Side-chain swaps in an antibody against a heavy-metal-associated domain

The target, a heavy-metal-associated domain-containing protein from Chryseosolibacter: MQTLKQTYLVEGMTCAGCERTVQKVIANIEGVASSRVDLASATVFVEYDPSKVNIENIRAAVNKVGYKFVGERPSGGQREGSDEAV

The starting antibody Fv, heavy and light chains: VH: EVQLVESGGGVVQPGRSLRLSCAASGFTFSDYAMHWVRQAPGKGPEWVAVIWAGSETKHSADSVKGRFTISRDNSFNTLYLQMNSLGPEDTAVYYCARNMNDGGYSDTGGAMHFWGQGTLVTVSS VL: QSVLTQPPSVSGAPGQRVTISCTGSSSNSLALFDVHWYQQLPGRAPKLLIFDDNKRPSGVPDRFSGSKSGTSASLAITGLQTEDEAYYYCQSLDDIDYDSVFGGGTKVTVL

Modelled complex:
């Protein structure tokens, strides 16, 4: 089915183990197709089914393991935005 | 030497409130997530809540959600547990514990390296 | 609240090997996060004995070891000594809310 691709800012990731934890808990959400952290930019790329997953599900998972979910990267065209669902 | 010292326990009637404190020393308190864990007489430990160092995020077990609030004061190296609407099921020794790693959970999860000696809370009519 | 499953007791003579199992459930598979082990002597707080499935903190003797396979973890105590008589608890994070969860505990008795 249709998926969304979003990049989010996540603060507090300072190590490879932090990266693996954030990727793992996001990937564990039903409806997430993939997640990938970039430590250098403090971001996570998430591909998910918007009929099953919303941004608050992702925020909750990240926060529950001790990292601050900030939200979408500020606008500027650097990333695939949160286009509205079809 | 890492030390954690709990205080504020006592005997209270059902429906009352208590506030527990945990004084920390021997480490940079503001770098670490802190936990409350309780242990009812004759039972195993039950995790109660965690409060994170860098995100100000906190999370508690369903059994205490809405009644207990974990908080911290990094300038006084003190962890708190506000316990409201206490019932007999809350009778336990309450421990504070420091997370193994600084920051959030790593892929190791939430191992608790240092524990206090606990403070007893008894809820009886 | 979910609880990891441990045998209620194990026993052994001095010098023997004992093992303690820790098994997860559907909401706490033990596959997602590492397992940690605690020793609790009578009247004392729990003490971290093994972390990250198989690592020992400083000061823990090497006769204590941990392992994990699939959804089951194990603590082994070799060369059993009288001071090892205690309760032992496993701990991990649940798969749903990432709450910390403990096993029900295993009493080790030294005969």
């Amino acid at each position: 089915m249709q998926t969304l691709k979003q990049t989010y800012l996540v603060e507090g990731m300072t190590c490879a183990g932090c990266e693996r934890t954030v990727q793992k808990v996001i990937a564990n959400i039903e409806g997430v197709a993939s997640s990938r952290v970039d430590l250098a930019s403090a971001t996570v790329f998430v591909e998910y089914d918007p009929s099953k997953v919303n941004i608050e599900n992702i925020r909750a998972a990240v926060n529950k393991v001790g990292y601050k979910f900030v939200g979408e990267r500020p606008s500027g065209g650097q990333r695939e935005g949160s286009d509205e669902a079809v | 030497e890492v030390q954690l010292v709990e205080s504020g326990g006592g005997v209270v009637q059902p429906g009352r409130s208590l506030r527990l404190s945990c004084a920390a020393s021997g480490f940079t308190f503001s770098d670490y997530a802190m936990h409350w864990v309780r242990q009812a007489p004759g039972k195993g430990p039950e995790w109660v809540a965690v409060i994170w160092a860098g995100s100000e995020t906190k999370h508690s077990a369903d059994s205490v959600k809405g009644r207990f609030t974990i908080s911290r004061d990094n300038s006084f190296n003190t962890l708190y547990l506000q316990m409201n609407s206490l019932g007999p099921e809350d009778t336990a020794v309450y421990y504070c514990a420091r997370n193994m790693n600084d920051g959030g959970y790593s892929d190791t999860g939430g191992a608790m390296h240092f524990w206090g000696q606990g403070t007893l809370v008894t809820v009886s009519s | 609240q979910s609880v990891l499953t441990q045998p209620p007791s194990v026993s052994g003579a001095p010098g023997q090997r004992v093992t303690i199992s820790c098994t997860g459930s559907s909401s706490n598979s033990l596959a997602l996060f590492d397992v940690h082990w605690y020793q609790q002597l009578p009247g004392r707080a729990p003490k971290l004995l093994i972390f990250d499935d198989n690592k020992r903190p400083s000061g823990v003797p090497d006769r204590f070891s941990g392992s994990k396979s699939g959804t089951s973890a194990s603590l082994a105590i070799t060369g059993l000594q009288t001071e090892d008589e205690a309760y032992y608890y496993c701990q991990s994070l649940d798969d749903i809310d990432y709450d910390s969860v403990f096993g029900g505990g295993t009493k080790v008795t030294v005969l």

The site comprised target helix residues running from G17 to N28 and from A61 to V65, plus the loop residues G66 and Y67. Binder residues are marked heavy or light and numbered sequentially along each chain. Every structure, and every gain, loss or tie, was a computational estimate rather than a measurement.

Round 1 tried heavy S55Q + light L32E. The serine had no steady contact, while the leucine, in CDR-L1, packed against target K24 and N28 and hydrogen-bonded to K24 through its backbone. Against the starting design, the predicted effect on binding was a reduction. Heavy Q55 found no partner, and light E32 held K24 but lost N28. Heavy E56 gained a salt bridge to target K68, but light D95 lost its bond to N28 and light D97 its bridge to K64. A charge may have suited this spot less than a hydrocarbon, though neither swap was isolated.

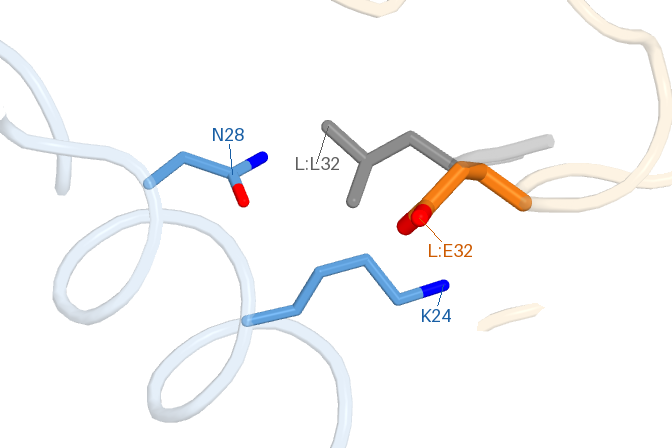
Light L32E near K24 and N28, with the old side chain gray, the new one orange and target residues blue. These views use one predicted model apiece and draw its polar contacts as dashes; the description keeps to bonds found in a majority of the models.

Round 2 combined heavy D107P + light A31R. The CDR-H3 aspartate formed a salt bridge with target R20, and the alanine had no lasting contact. The pair was predicted to weaken binding greatly. The pose shifted, heavy P107 only grazed target Y67, light R31 engaged nothing, and light L32 stopped packing against K24. Losing the charge pair and stiffening the loop could both have contributed.

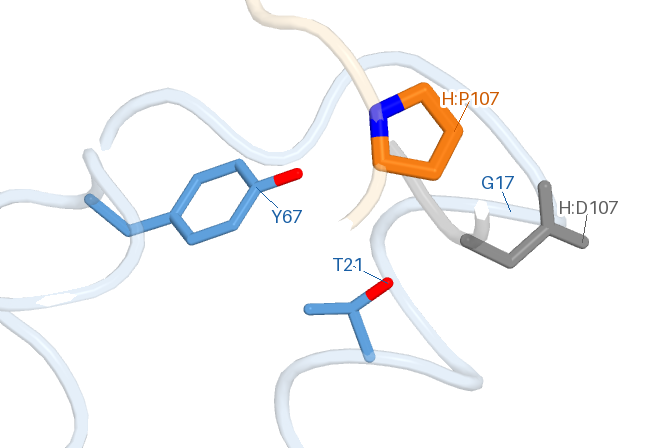
Heavy D107P with target G17, T21 and Y67, the old binder laid onto the new pose.

Round 3 made light D95N in CDR-L3, where the backbone hydrogen-bonded to target N28. This was probably a neutral change, by the prediction, and it was not kept. The bond survived, suggesting that it had no need of the side chain's charge.

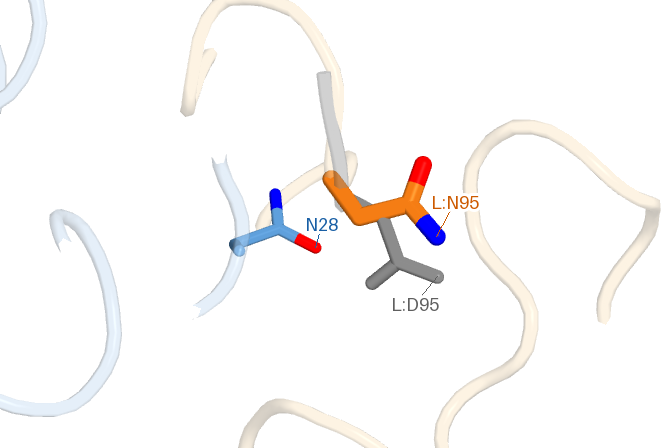
Light D95N beside target N28.

Round 4 made heavy W52S, replacing a CDR-H2 tryptophan that lay against target V65 and G66. Recognition of the target was expected to deteriorate sharply. Serine scarcely reached G66, and the binder moved. Heavy D107 met target Y67 and heavy T108 bonded to the backbone of K64 and V65, while light F33 left K24. Glycine exposes the backbone to a flat ring, and serine was probably too small to cover it.

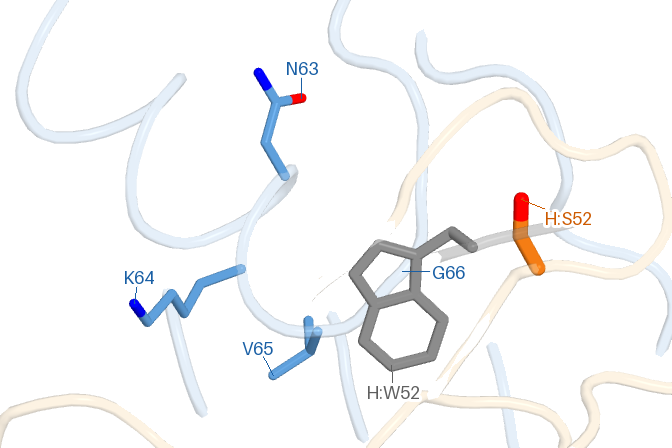
Heavy W52S beside target N63, K64, V65 and G66.

Round 5 tried heavy E56D + light D97N. The glutamate had no steady contact, and the aspartate formed a salt bridge with target K64. The computed effect on binding was an improvement, and both swaps entered the best design so far. Heavy D56 remained unengaged, while light N97 hydrogen-bonded to K64. A neutral amide may cost less to strip of water than a carboxylate, but the credit could not be divided between the swaps.

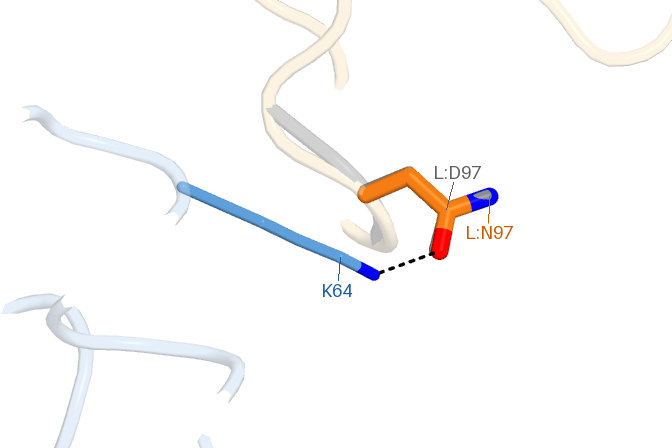
Light D97N beside target K64.

Round 6 made heavy W52Y, changing the ring over target V65 and G66. It was predicted to weaken binding greatly. Tyrosine kept both contacts, added packing against K64 and hydrogen-bonded to that residue's backbone. The contacts did not explain the loss, though partly burying a hydroxyl may have cost more than the bond repaid.

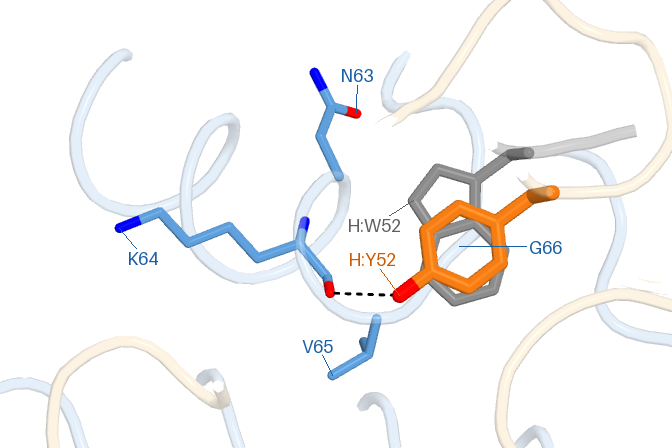
Heavy W52Y beside target N63, K64, V65 and G66.

Round 7 made light D95L, at the residue whose backbone bonded to target N28. The model marked this as probably a worse binder. The bond remained, but light F33 no longer packed against target K24. Since asparagine had been tolerated, a small polar side chain may have helped keep the neighboring loops in place.

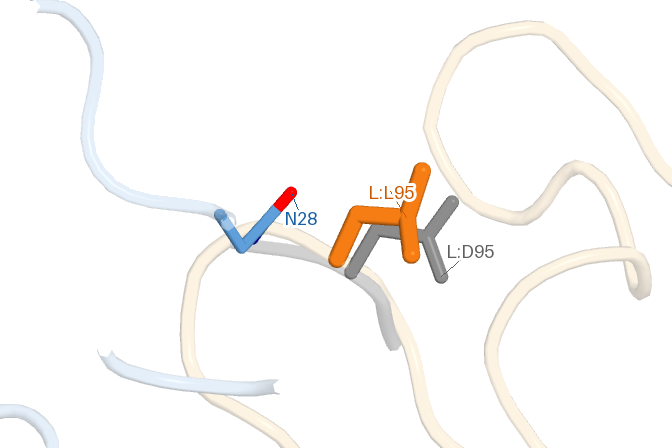
Light D95L beside target N28.

Round 8 made heavy G104Y, at a CDR-H3 glycine in light contact with target V65, G66 and Y67. Recognition was expected to fall steeply. The new ring reached target G12, but heavy Y105 lost its backbone-to-backbone hydrogen bond with V65. Glycine probably let the loop approach more closely than a bulky residue could.

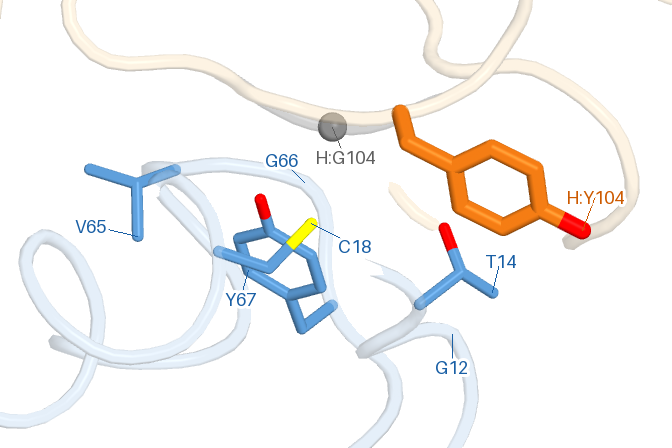
Heavy G104Y with target G12, T14, C18, V65, G66 and Y67.

Round 9 combined heavy W52S + heavy S106G. The tryptophan covered target V65 and G66, and the serine rested against G17, its backbone bonding to T21. The predicted effect on binding was a large reduction. In a shifted pose, heavy S52 only brushed G66, and heavy G106 only brushed T21 and V65. Heavy Y105 gained packing against G66 but lost its bond to Y67, and light N97 let go of K64. W52S alone had already fared very poorly, so little could be learned about the glycine.

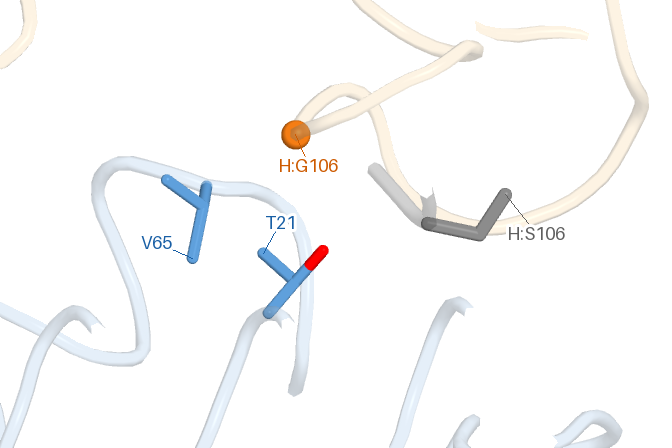
Heavy S106G with target T21 and V65, the old binder laid onto the new pose.

Round 10 made light L32V, shortening the leucine that lay against target K24 and N28. This was predicted to weaken binding greatly. Valine kept the backbone bond to K24 but packed against neither residue. Light F33 lost its packing against K24, and the bonds from heavy Y105 to Y67 and light N97 to K64 disappeared. Leucine's reach probably helped seat the wider interface.

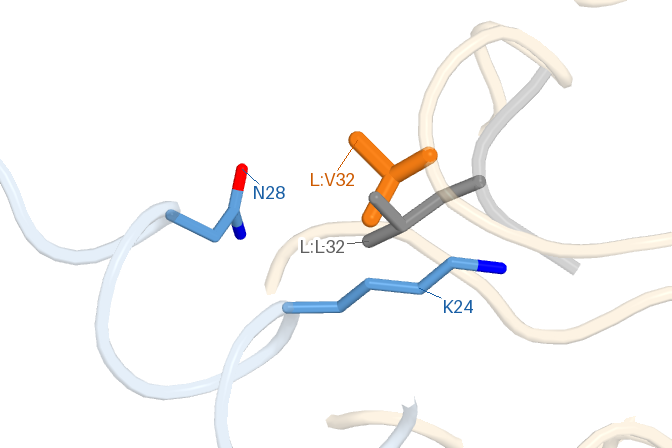
Light L32V beside target K24 and N28.

Round 11 tried heavy Y105D + light L32I. The tyrosine packed against target V65 and made backbone hydrogen bonds to V65 and Y67, while the leucine spanned K24 and N28. The prediction was of a much worse binder. The pose moved, heavy D105 lost steady contact, and light I32 retained only N28. Heavy S106 left G17 and T21, and light N97 left K64. New salt bridges, from light D34 to target R20 and K24 and from light D52 to R20, apparently could not replace the lost fit.

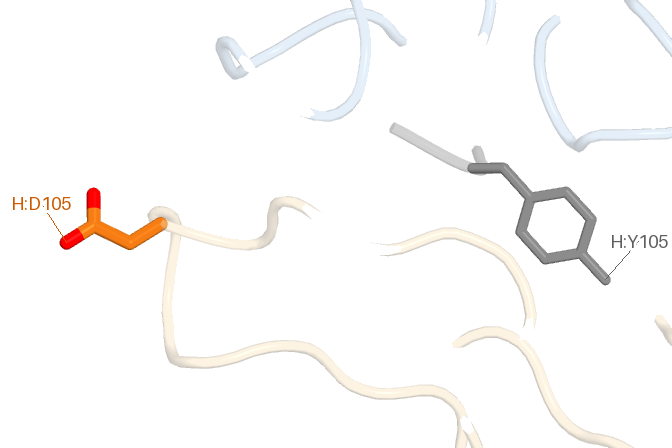
Heavy Y105D, the old binder laid onto the new pose, with no target residue near enough to draw.

Round 12 made heavy W52F, at the tryptophan covering target V65 and G66. Recognition was expected to improve, and the swap joined the best design so far. Phenylalanine kept both contacts and also packed against K64. Tyrosine had reached the same residues, so the advantage probably lay in a compact ring with no hydroxyl to accommodate.

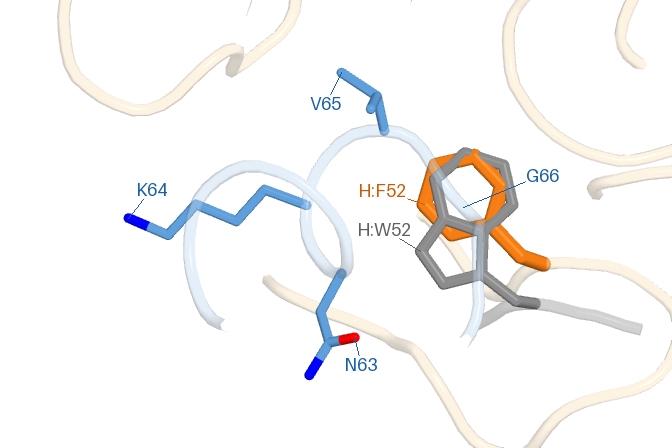
Heavy W52F beside target N63, K64, V65 and G66.

Round 13 made heavy F52K, replacing the ring that now lay against target K64, V65 and G66. The computed effect on binding was a large reduction. The complex could not be modelled with confidence, so new contacts were unknown. A flexible, positive side chain plausibly suited neither the nonpolar patch nor the nearby target lysine.

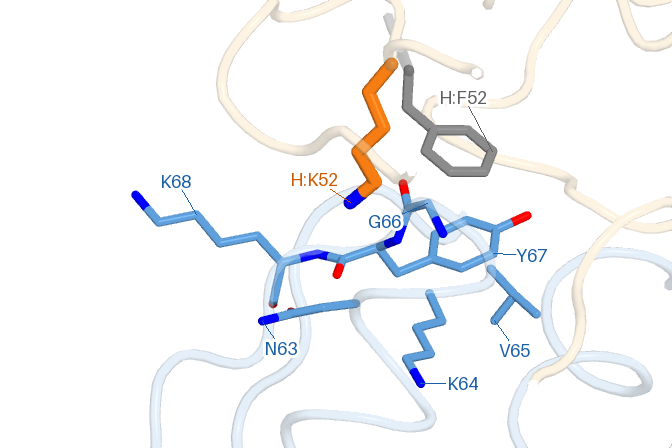
Heavy F52K laid onto the earlier design's pose, with target residues N63 through K68.

Round 14 combined heavy Y105I + heavy S106L. The tyrosine held target V65 and Y67, and the serine met G17 and T21. The pair was predicted to weaken binding greatly. The pose shifted, with heavy I105 packing against G66 and Y67 and heavy L106 taking over the packing and backbone bond at V65. The loop seemed to have slipped by a residue, perhaps because the new shapes did not fit its former seat.

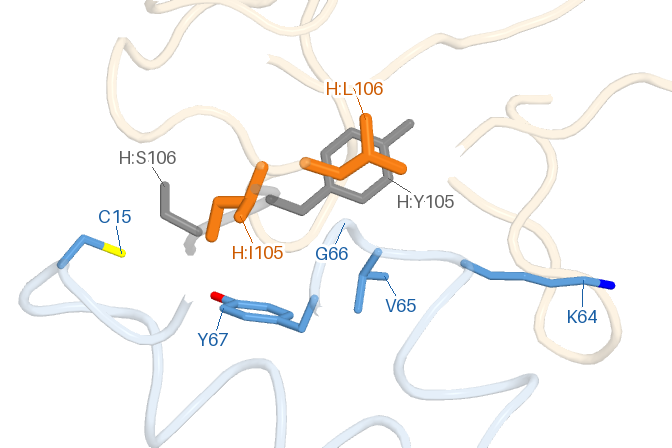
Heavy Y105I + heavy S106L with target C15, K64, V65, G66 and Y67, the old binder laid onto the new pose.

Round 15 tried heavy F52W + heavy Y105F. The phenylalanine covered target K64, V65 and G66, and the tyrosine held V65 and Y67. The model indicated a much worse binder. Heavy W52 lost K64, and heavy F105 kept V65 but not the bond to Y67. Heavy G104 also lost a backbone bond to Y67, while light F33 gained packing against V25. Undoing round 12 probably explained part of the decline, leaving the value of the tyrosine's hydroxyl uncertain.

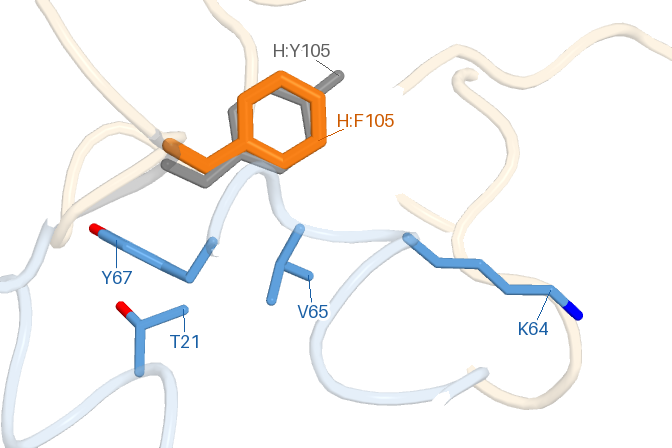
Heavy Y105F with target T21, K64, V65 and Y67.

Round 16 made heavy D107T, at the aspartate paired with target R20. Recognition was expected to deteriorate. Threonine packed against G17 and R20, and light F33 gained contact with V25, but the salt bridge was gone. In line with round 2, the arginine seemed to prefer an opposite charge.

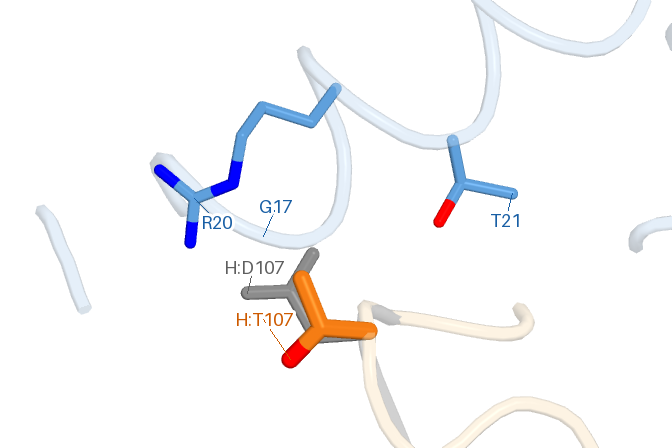
Heavy D107T beside target G17, R20 and T21.

Round 17 combined light L32V + light Y98H. The leucine spanned target K24 and N28. The CDR-L3 tyrosine packed against V25, A61, K64 and V65, and hydrogen-bonded to N28 and the backbone of V25. The predicted effect on binding was a large reduction. Light V32 kept only N28, and light H98 only V25 and V65. Light N97 lost K64, although light F33 gained V25. Histidine probably filled the space less well, but L32V alone had already been very costly.

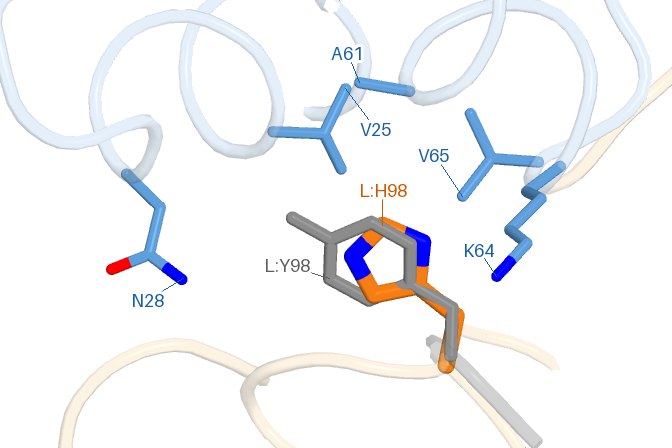
Light Y98H with target V25, N28, A61, K64 and V65.

Round 18 tried heavy H59W + light Y98S. The histidine lay against target K64, and the tyrosine bridged the two helices. The pair was predicted to weaken binding greatly. No reliable pose emerged, so crowding by tryptophan and a cavity left by serine remained only possible explanations.

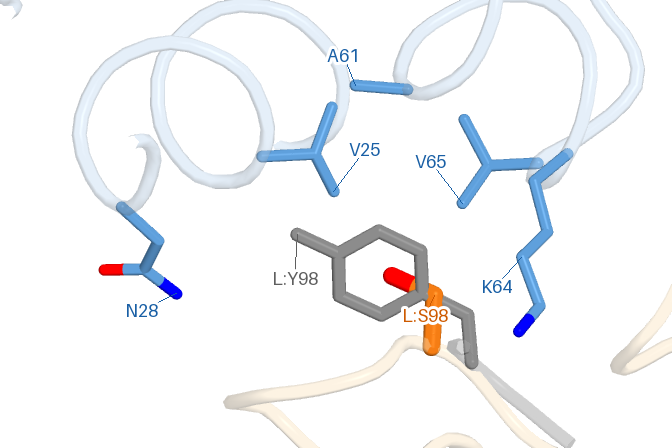
Light Y98S with target V25, N28, A61, K64 and V65.

The best design overall came from round 12 and carried heavy W52F + heavy E56D + light D97N. It was predicted to bind far better than the start, with a confidently modelled interface.

The final sequences: VH: EVQLVESGGGVVQPGRSLRLSCAASGFTFSDYAMHWVRQAPGKGPEWVAVIFAGSDTKHSADSVKGRFTISRDNSFNTLYLQMNSLGPEDTAVYYCARNMNDGGYSDTGGAMHFWGQGTLVTVSS VL: QSVLTQPPSVSGAPGQRVTISCTGSSSNSLALFDVHWYQQLPGRAPKLLIFDDNKRPSGVPDRFSGSKSGTSASLAITGLQTEDEAYYYCQSLDDINYDSVFGGGTKVTVL

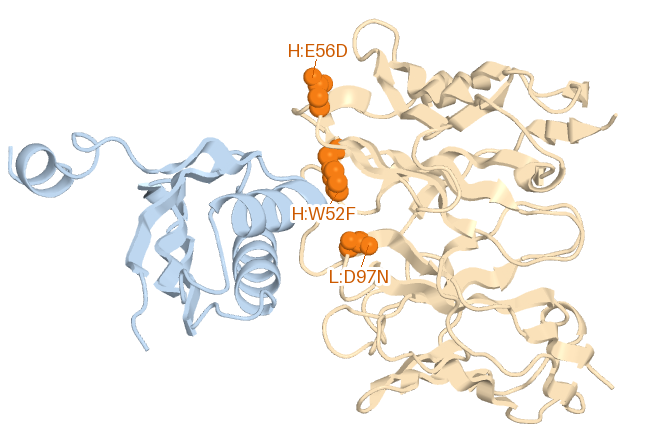
The whole final complex, with the target pale blue, the binder pale orange and side chains that differ from the start as orange spheres.

The predictions favored a nonpolar ring, best of all phenylalanine, at heavy 52 over target K64, V65 and G66. They favored glycine at heavy 104 and tyrosine at heavy 105, whose backbones met V65 and Y67, and aspartate at heavy 107 opposite R20. On the light chain they favored leucine at 32 across K24 and N28, a small polar residue at 95, and, together with heavy D56, asparagine at 97 beside K64. Light Y98 between the helices, heavy S106 and heavy H59 also looked worth keeping, though they were changed only in pairs.

The things to avoid, by these predictions, were a small, charged or hydroxyl-bearing residue at heavy 52, bulk at heavy 104, a shorter side chain at light 32 and loss of the charge at heavy 107. Extra polar contacts were a poor guide, since several variants gained them and were still predicted to bind worse.